# Mutating a minibinder against a GIY-YIG domain protein

Target, a GIY-YIG domain-containing protein from Bacillota: MRSRIVKIDWSYPRIYGNVFYLPQINEVGLYCLSVKSNKGKEDLIYIGKTNHSFYSRLSSHQEWFSLYRGKRLVRLGTITQPKKYDDELITDIESALIYEIKPFENTDKIYGYSCYNVCEIENSGYRGLLPRIIDMRNHGIK

Starting design, a 77-residue helical minibinder: MSRLARAAKEFAEIGMDTPETLEEMAEVLAEGRGRSARDAFEEFNRILERAGYRRQSTPRELAAAVRELVRERRRQQ

This is the structural model for those sequences.
């Protein structure tokens, strides 16, 4: 049986300072902040969303994210299915991603969350450390 | 500096500096859909050209070139 599927297309990573010059920066969606050491390992440290613009939301992280050593990377995620969605859906998807990954800098939703939308999330493109499929039915939904 | 080393340096500037990330890149290019693939096609061709590799005309050709670059890197490691 198929559940409702939400599809996200992930950009290739950009160095944090460089991301502000991309045309996509004026859009909305989800994003991943990661750091990559000289050893080459990537650590996904924060997952967020915006319904305003990536520019304003990513700018708000500058003070703390700039304190990390190594390469500071951003991947931008666009929900491609459904074509139209409300803030409720993207908030629920963000919660599911945070719960699944438990990034070090996210402090909410790591042990459970409530939501209105229960779906299967398909991550495509340059998803990095994200699983290809996340089934919210397996999560600690309250 | 060799063209492989020049390409590796440029890919490091965008965080795509391991065989694993280059293989991910090649898979996304071979899929050939969506903005992530189009953006990769344009940028990765620019990186390869600057390093001394020829520009690839199609996403499939670029994916093949990236896979060969990964094989070369593995042979040098």
């Amino acid at each position: 049986m198929r559940s409702r599927i939400v599809k996200i297309d992930w950009s290739y990573p950009r160095i944090y300072g460089n991301v502000f010059y991309l045309p996509q920066i004026n859009e909305v969606g989800l994003y991943c902040l990661s750091v990559k050491s000289n050893k080459g390992k990537e650590d996904l440290i924060y997952i967020g969303k915006t319904n305003h613009s990536f520019y304003s939301r990513l700018s708000s992280h500058q003070e703390w994210f700039s304190l990390y050593r190594g390469k500071r990377l951003v991947r931008l995620g666009t929900i491609t299915q459904p074509k139209k969605y409300d803030d409720e859906l993207i908030t629920d998807i963000e919660s599911a991603l945070i719960y699944e990954i438990k990034p070090f800098e996210n402090t909410d939703k790591i042990y459970g969350y409530s939501c209105y939308n229960v779906c299967e999330i398909e991550n495509s493109g340059y998803r990095g450390l994200l699983p290809r499929i996340i089934d919210m039915r397996n999560h600690g939904i309250k | 500096m060799s063209r492989l080393a020049r390409a590796a340096k440029e890919f490091a500037e965008i965080g795509m500096d391991t065989p694993e990330t280059l293989e991910e890149m090649a898979e996304v290019l071979a899929e050939g859909r969506g903005r992530s693939a189009r953006d990769a096609f344009e940028e990765f061709n620019r990186i390869l050209e600057r390093a001394g590799y020829r520009r690839q005309s199609t996403p499939r050709e670029l994916a093949a070139a990236v896979r060969e670059l990964v094989r070369e890197r593995r042979r040098q490691q």

The target site combines strand residues such as Asp9, Lys36, Lys71 and Arg75 with helical Gln24 and loops bearing Tyr12, Glu27 and Tyr126. The binder meets it with its first three helices and the loop after helix 1. All structures and outcomes here are model predictions, not experimental results.

Each design mutates the current lead, which at first is the starting sequence.

## Design 1: R35E

Against the target, the R35E variant is predicted to perform worse than the current lead. Binder Arg35, in helix 3, packs against target Gln24, forms a salt bridge with Glu27 and hydrogen-bonds to Thr78. Glutamate gives these up and only grazes target Asp9. An acid is probably a poor match for this acidic neighbourhood, and the lead keeps arginine.

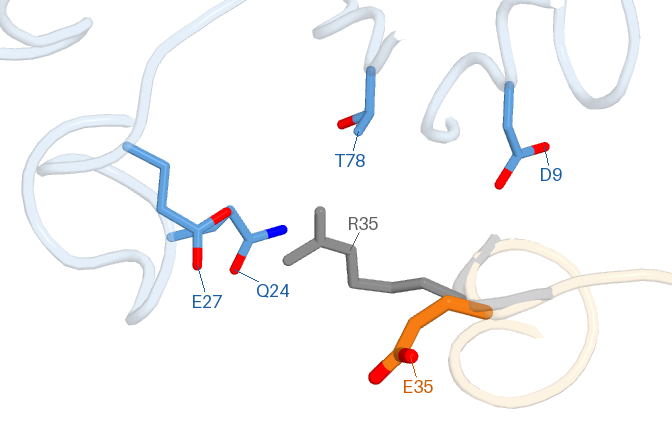
R35E beside target Asp9, Gln24, Glu27 and Thr78, with the old side chain gray, the new one orange and target residues blue. Dashes in these pictures mark polar contacts in a single prediction; some don't hold up in repeat predictions, and the text doesn't count them.

## Design 2: A12M/E43R

With A12M/E43R, predicted binding deteriorates sharply relative to the current lead. Binder Ala12, in helix 1, skims target Lys71, while Glu43, in helix 3, rests on target Tyr12. The variant has no reliable docked arrangement, so added bulk and charge reversal are both possible causes. Neither mutation is kept.

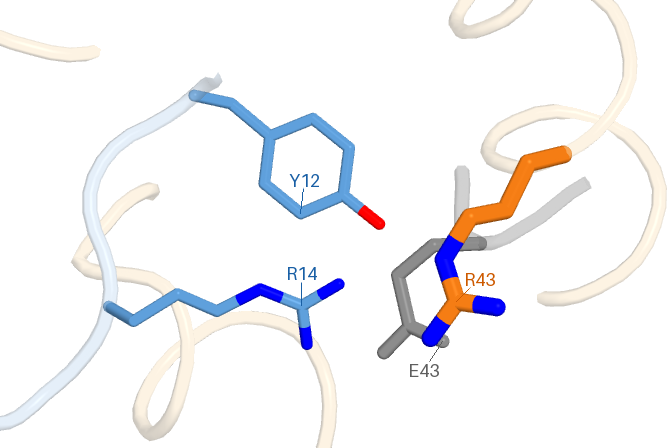
E43R with target Tyr12 and Arg14.

## Design 3: D17W/S36E

For D17W/S36E, computed binding is much lower, and the pair is dropped. Binder loop residue Asp17 normally forms a salt bridge with target Lys36. Binder Ser36, in helix 3, hydrogen-bonds to target Asp9 through both backbone and side chain and lies against Tyr126. Tryptophan cannot supply the salt bridge, and glutamate could repel Asp9, but the variant's placement is too uncertain to check either idea.

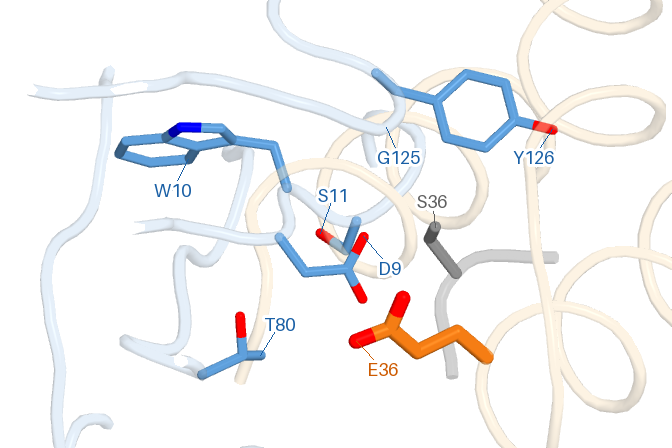
S36E laid onto the earlier design's pose, near target Asp9, Trp10, Ser11 and Tyr126.

## Design 4: D17E/R35Y

For predicted binding, D17E/R35Y is very harmful. Binder position 17 keeps its charge on a longer side chain, while position 35 loses the charge that pairs with target Glu27. No dependable pose emerges. Design 1 makes the loss of Arg35 a suspect, although Glu17 may contribute too. The lead stands.

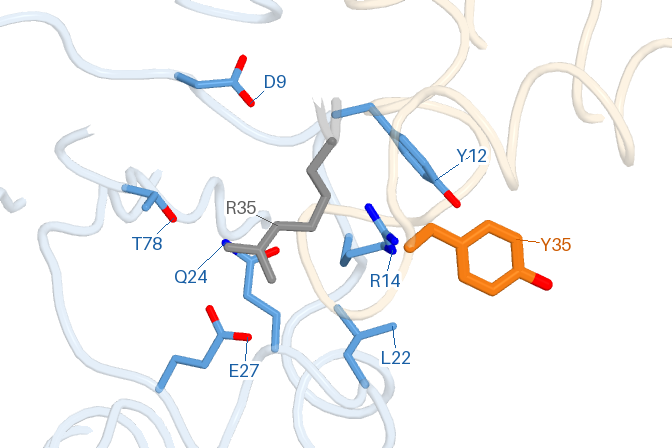
R35Y laid onto the earlier design's pose, near target Asp9, Gln24, Glu27 and Thr78.

## Design 5: A12P

The A12P variant is expected to perform worse than the current lead and is set aside. Binder position 12 trades a glancing contact with target Lys71 for one with Asn18. Binder Thr21 gains a hydrogen bond to target Lys36 and Met25 settles on target Tyr12, but binder Met16 leaves target Pro13 and Phe44 leaves Tyr12. Proline lacks a backbone NH and may distort helix 1, which would explain such scattered changes.

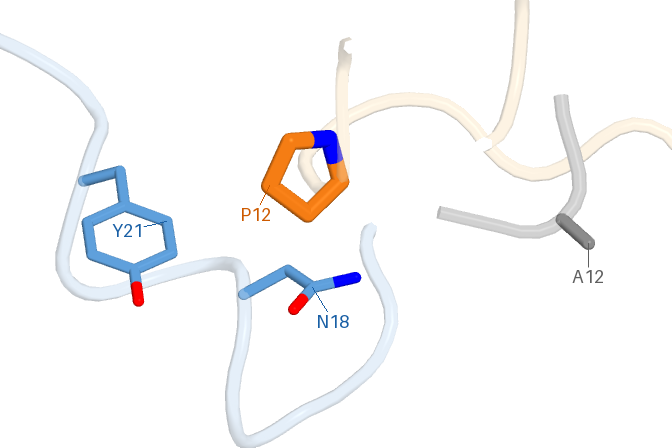
A12P near target Asn18 and Tyr21, with the old binder laid onto the new pose.

## Design 6: E13V/L29T

With E13V/L29T, modelled binding stays about the same. Binder position 13, in helix 1, remains at the fringe of target Ile15, and position 29, in helix 2, at the fringe of Tyr126. Binder Ala40 picks up packing on target Tyr12. The mutated positions seem too peripheral for these swaps to matter, and the lead is unchanged.

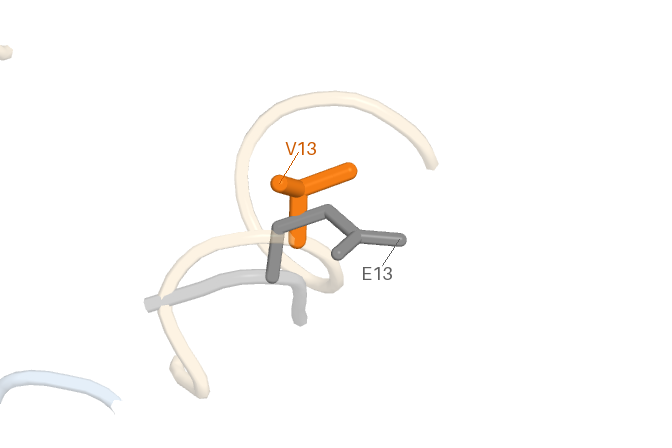
E13V, with no target residue close enough to be drawn.

## Design 7: S36M

For S36M, predicted binding is far lower, so serine stays. Binder Ser36 fits against target Asp9 and Tyr126, whereas the methionine variant cannot be placed with confidence. Methionine is larger and lacks the hydroxyl that bonds to Asp9, suggesting that this position needs a small polar residue.

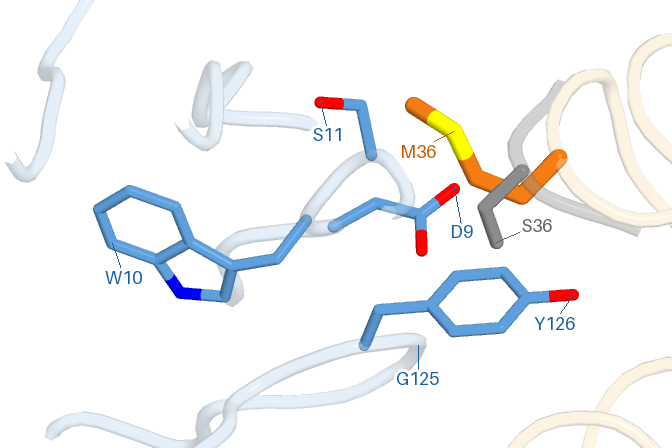
S36M among target Asp9, Trp10, Ser11, Gly125 and Tyr126.

## Design 8: D39S

D39S is harmful to computed binding and is not retained. Binder Asp39, in helix 3, only brushes target Tyr12, and serine makes no lasting contact. Binder Met16 gains packing on Tyr12, and Glu43 gains a hydrogen bond to it and a salt bridge with target Arg14. Meanwhile binder Ala40 comes off target Tyr126. That loss may outweigh the gains, but the contacts do not settle the cause.

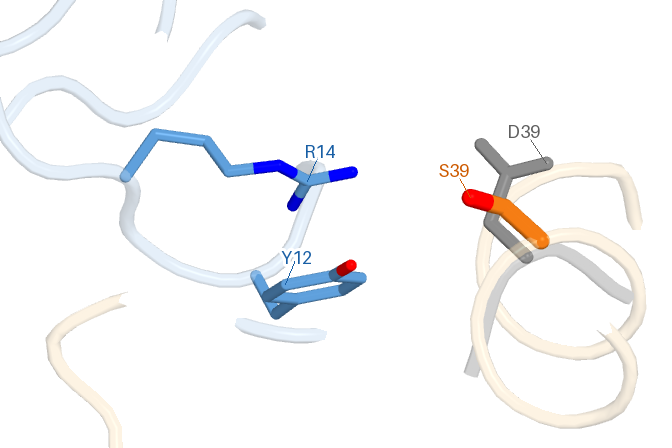
D39S with target Tyr12 and Arg14.

## Design 9: E24K/S36H

Against the target, E24K/S36H is predicted to perform far worse than the current lead. Binder Glu24, in helix 2, forms a salt bridge with target Arg75, packs on Tyr126 and hydrogen-bonds to the Gly128 backbone. Lysine could repel Arg75, while histidine enlarges binder position 36 beside target Asp9. With no trustworthy pose, their effects cannot be separated, and both are discarded.

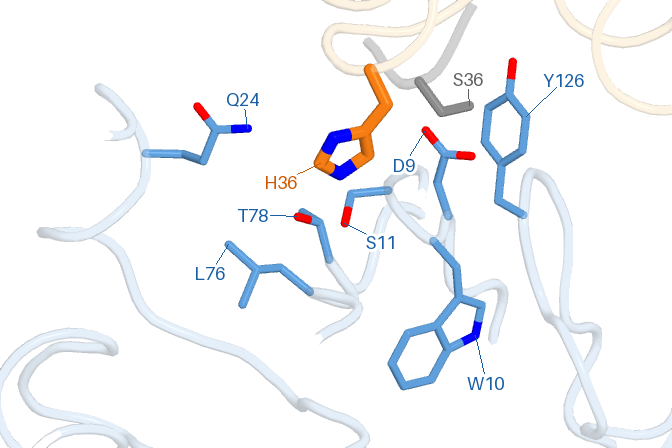
S36H near target Asp9, Trp10, Ser11, Gln24 and Tyr126.

## Design 10: V28I

With V28I, predicted binding deteriorates. Both side chains, in binder helix 2, pack against target Gly125 and Tyr126, so the contacts offer no explanation. The extra carbon may overfill a snug fit against this loop. Valine remains.

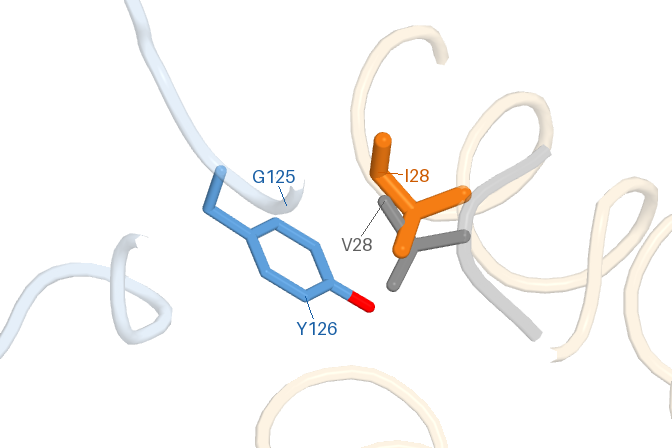
V28I against target Gly125 and Tyr126.

## Design 11: E13R/T21D

For E13R/T21D, computed binding is higher, and this becomes the current lead. Binder Thr21, in helix 2, hardly reaches target Lys36, but aspartate forms a salt bridge with it, despite lying near the like-charged target Glu42. Binder Arg13 just grazes target Ile15 and Asn18. The salt bridge is a plausible source of the gain, though neither mutation is tested alone.

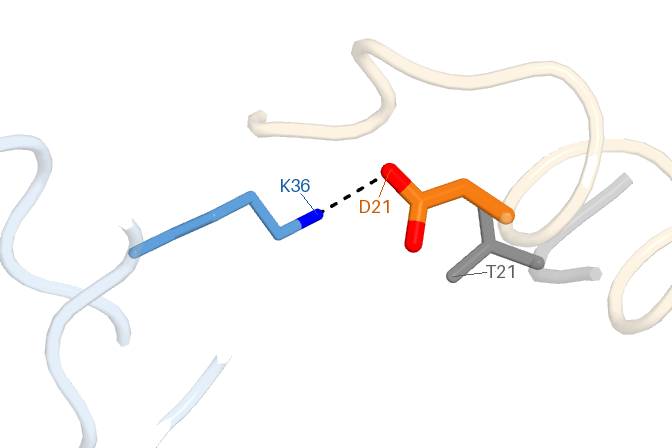
T21D with target Lys36.

## Design 12: E24M/R35A

For modelled binding, E24M/R35A is severely harmful. Binder Met24 still packs on target Tyr126 but loses the links to Arg75 and Gly128. Binder Ala35 gives up target Gln24, Glu27 and Thr78 for a faint contact with Asp9. The lead's salt bridge from binder Glu31 to target Arg132 also disappears. Nonpolar packing apparently cannot replace these polar interactions, and the pair is dropped.

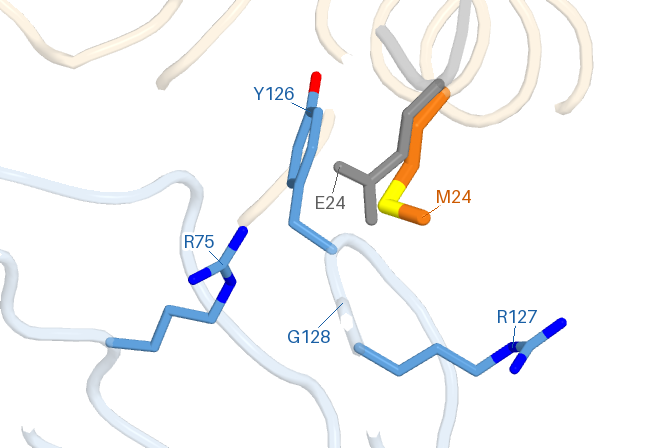
E24M with target Arg75, Tyr126, Arg127 and Gly128.

## Design 13: E24M/R35Y

The E24M/R35Y variant is expected to perform much worse than the current lead and is not kept. The binder shifts on the target: its Met24 now lies on target Ile15, its Tyr35 finds no stable partner, and its Glu31 again loses target Arg132. The original charges at binder positions 24 and 35 may together help fix the orientation.

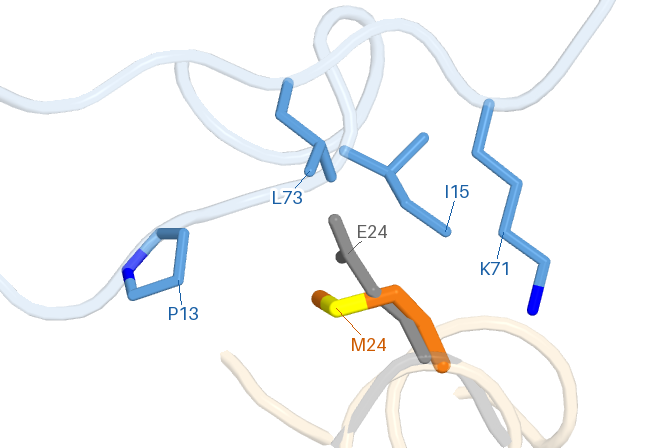
E24M near target Pro13, Ile15, Lys71 and Leu73, with the old binder laid onto the new pose.

## Design 14: S36Y

With S36Y, predicted binding deteriorates greatly, and the lead keeps serine. Binder Tyr36 retains the backbone hydrogen bond to target Asp9, packs against Asp9, Trp10, Ser11 and Gln24, and hydrogen-bonds to Thr78. However, the side-chain bond to Asp9 is gone, and binder Phe44 leaves target Tyr126 as Ala40 gains Tyr12. The ring may push helix 3 out of position, so a wider contact patch need not mean a better design.

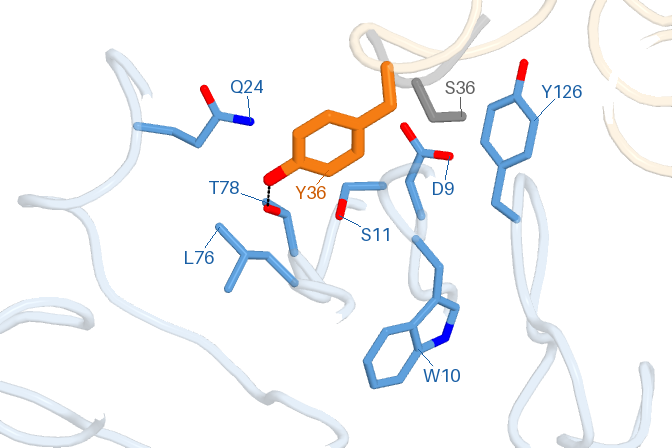
S36Y among target Asp9, Trp10, Ser11, Gln24, Thr78 and Tyr126.

## Design 15: R35S/A40I

For R35S/A40I, computed binding is far lower, and no credible pose is found. Serine at binder position 35 cannot form the salt bridge with target Glu27. Isoleucine adds a branched side chain in helix 3, where binder Ala40 already touches target Tyr126. Lost charge, crowding or both could be responsible. Neither mutation carries forward.

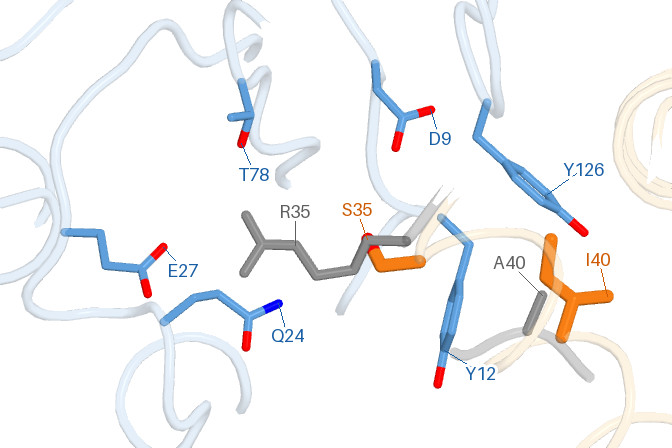
R35S/A40I with target Asp9, Tyr12, Gln24, Glu27, Thr78 and Tyr126.

## Design 16: M25A/R73M

For predicted binding, M25A/R73M is beneficial, and it joins E13R/T21D in the current lead. Binder position 25, in helix 2, only skims target Tyr126 before and after. Position 73, in helix 4, makes no persistent target contact either way. The contacts do not explain the gain, and neither mutation can be credited alone.

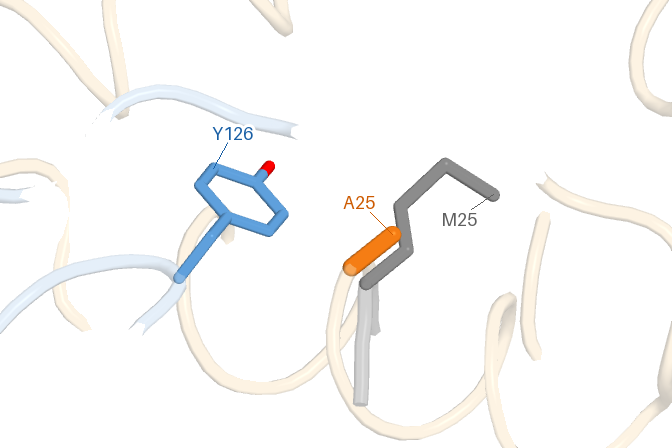
M25A beside target Tyr126.

## Design 17: M16Y

Against the target, M16Y is predicted to perform far worse than the current lead. Binder loop residue Met16 now only lightly touches target Pro13 and Tyr126. Tyrosine packs on both and on Tyr12, which binder Ala40 also reaches. Yet binder Glu24 loses its salt bridge with target Arg75 and its packing on Tyr126, and binder Arg35 loses a backbone hydrogen bond to target Asp9. The ring seems to gain its contacts by displacing more valuable ones, and methionine stays.

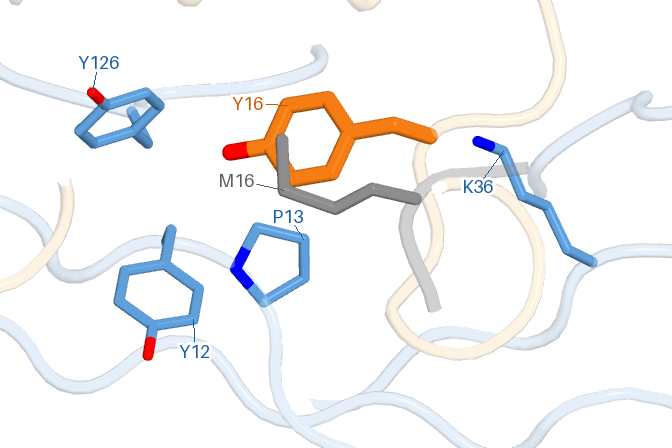
M16Y with target Tyr12, Pro13, Lys36 and Tyr126.

## Design 18: A40S

With A40S, predicted binding improves greatly, making this the current lead. Binder Ala40 simply rests on target Tyr126, whereas serine packs against both Tyr12 and Tyr126 and hydrogen-bonds to Tyr126. Packing on Tyr12 also appears in designs 6, 14 and 17 without an improvement, so the hydrogen bond, added with little extra bulk, is the likelier explanation.

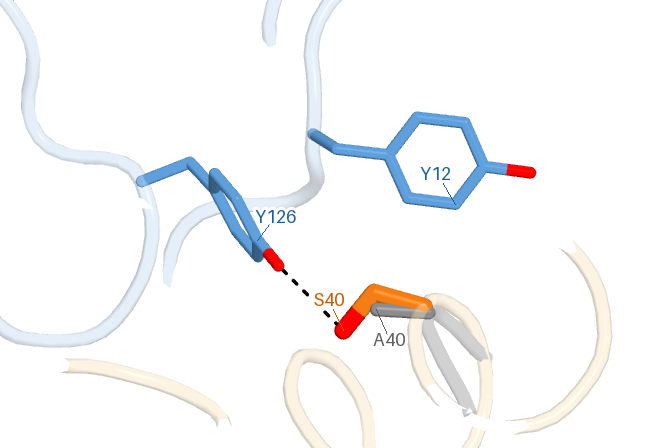
A40S with target Tyr12 and Tyr126.

## The final design

Design 18 is the best overall. It carries E13R/T21D/M25A/A40S/R73M, has a confidently modelled interface, and is predicted to bind far better than the starting design.

Final sequence: MSRLARAAKEFARIGMDTPEDLEEAAEVLAEGRGRSARDSFEEFNRILERAGYRRQSTPRELAAAVRELVREMRRQQ

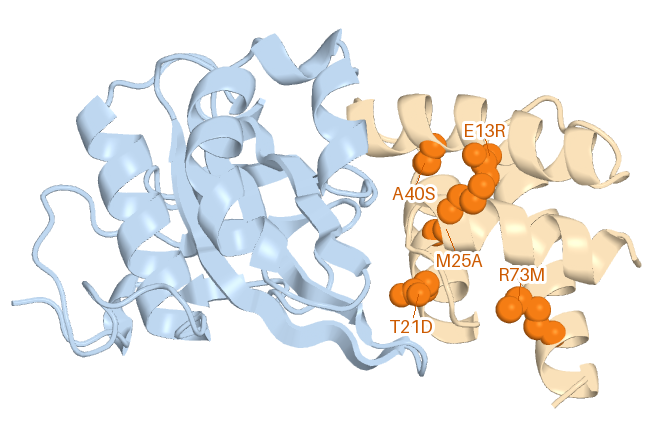
The whole final complex, with the target pale blue, the binder pale orange and the side chains that differ from the start as orange spheres.

## What this target wants from a binder

The predictions favor a close fit around target Tyr12 and Tyr126. Binder Ile14 and Glu43 pack on Tyr12, Met16, Ala25 and Val28 on Tyr126, and Ser40 and Phe44 on both. Small hydroxyl-bearing side chains are preferred at binder positions 36 and 40, where serines hydrogen-bond to target Asp9 and Tyr126 respectively.

Around this core, the favored design matches the target's charges. Binder Asp17 pairs with target Lys36 and Lys71, Asp21 with Lys36, and Arg35 with Glu27. Binder Glu24 pairs with target Arg75 and also bonds to the backbone of Arg127 and Gly128. Support for the acids at 17, 21 and 24 is less direct, since they change only alongside other mutations.

The predictions argue against larger side chains at binder positions 16, 28 and 36, proline at 12, serine at 39, and replacing Glu24 or Arg35. New contacts look most useful when they leave the existing salt bridges and tyrosine packing intact.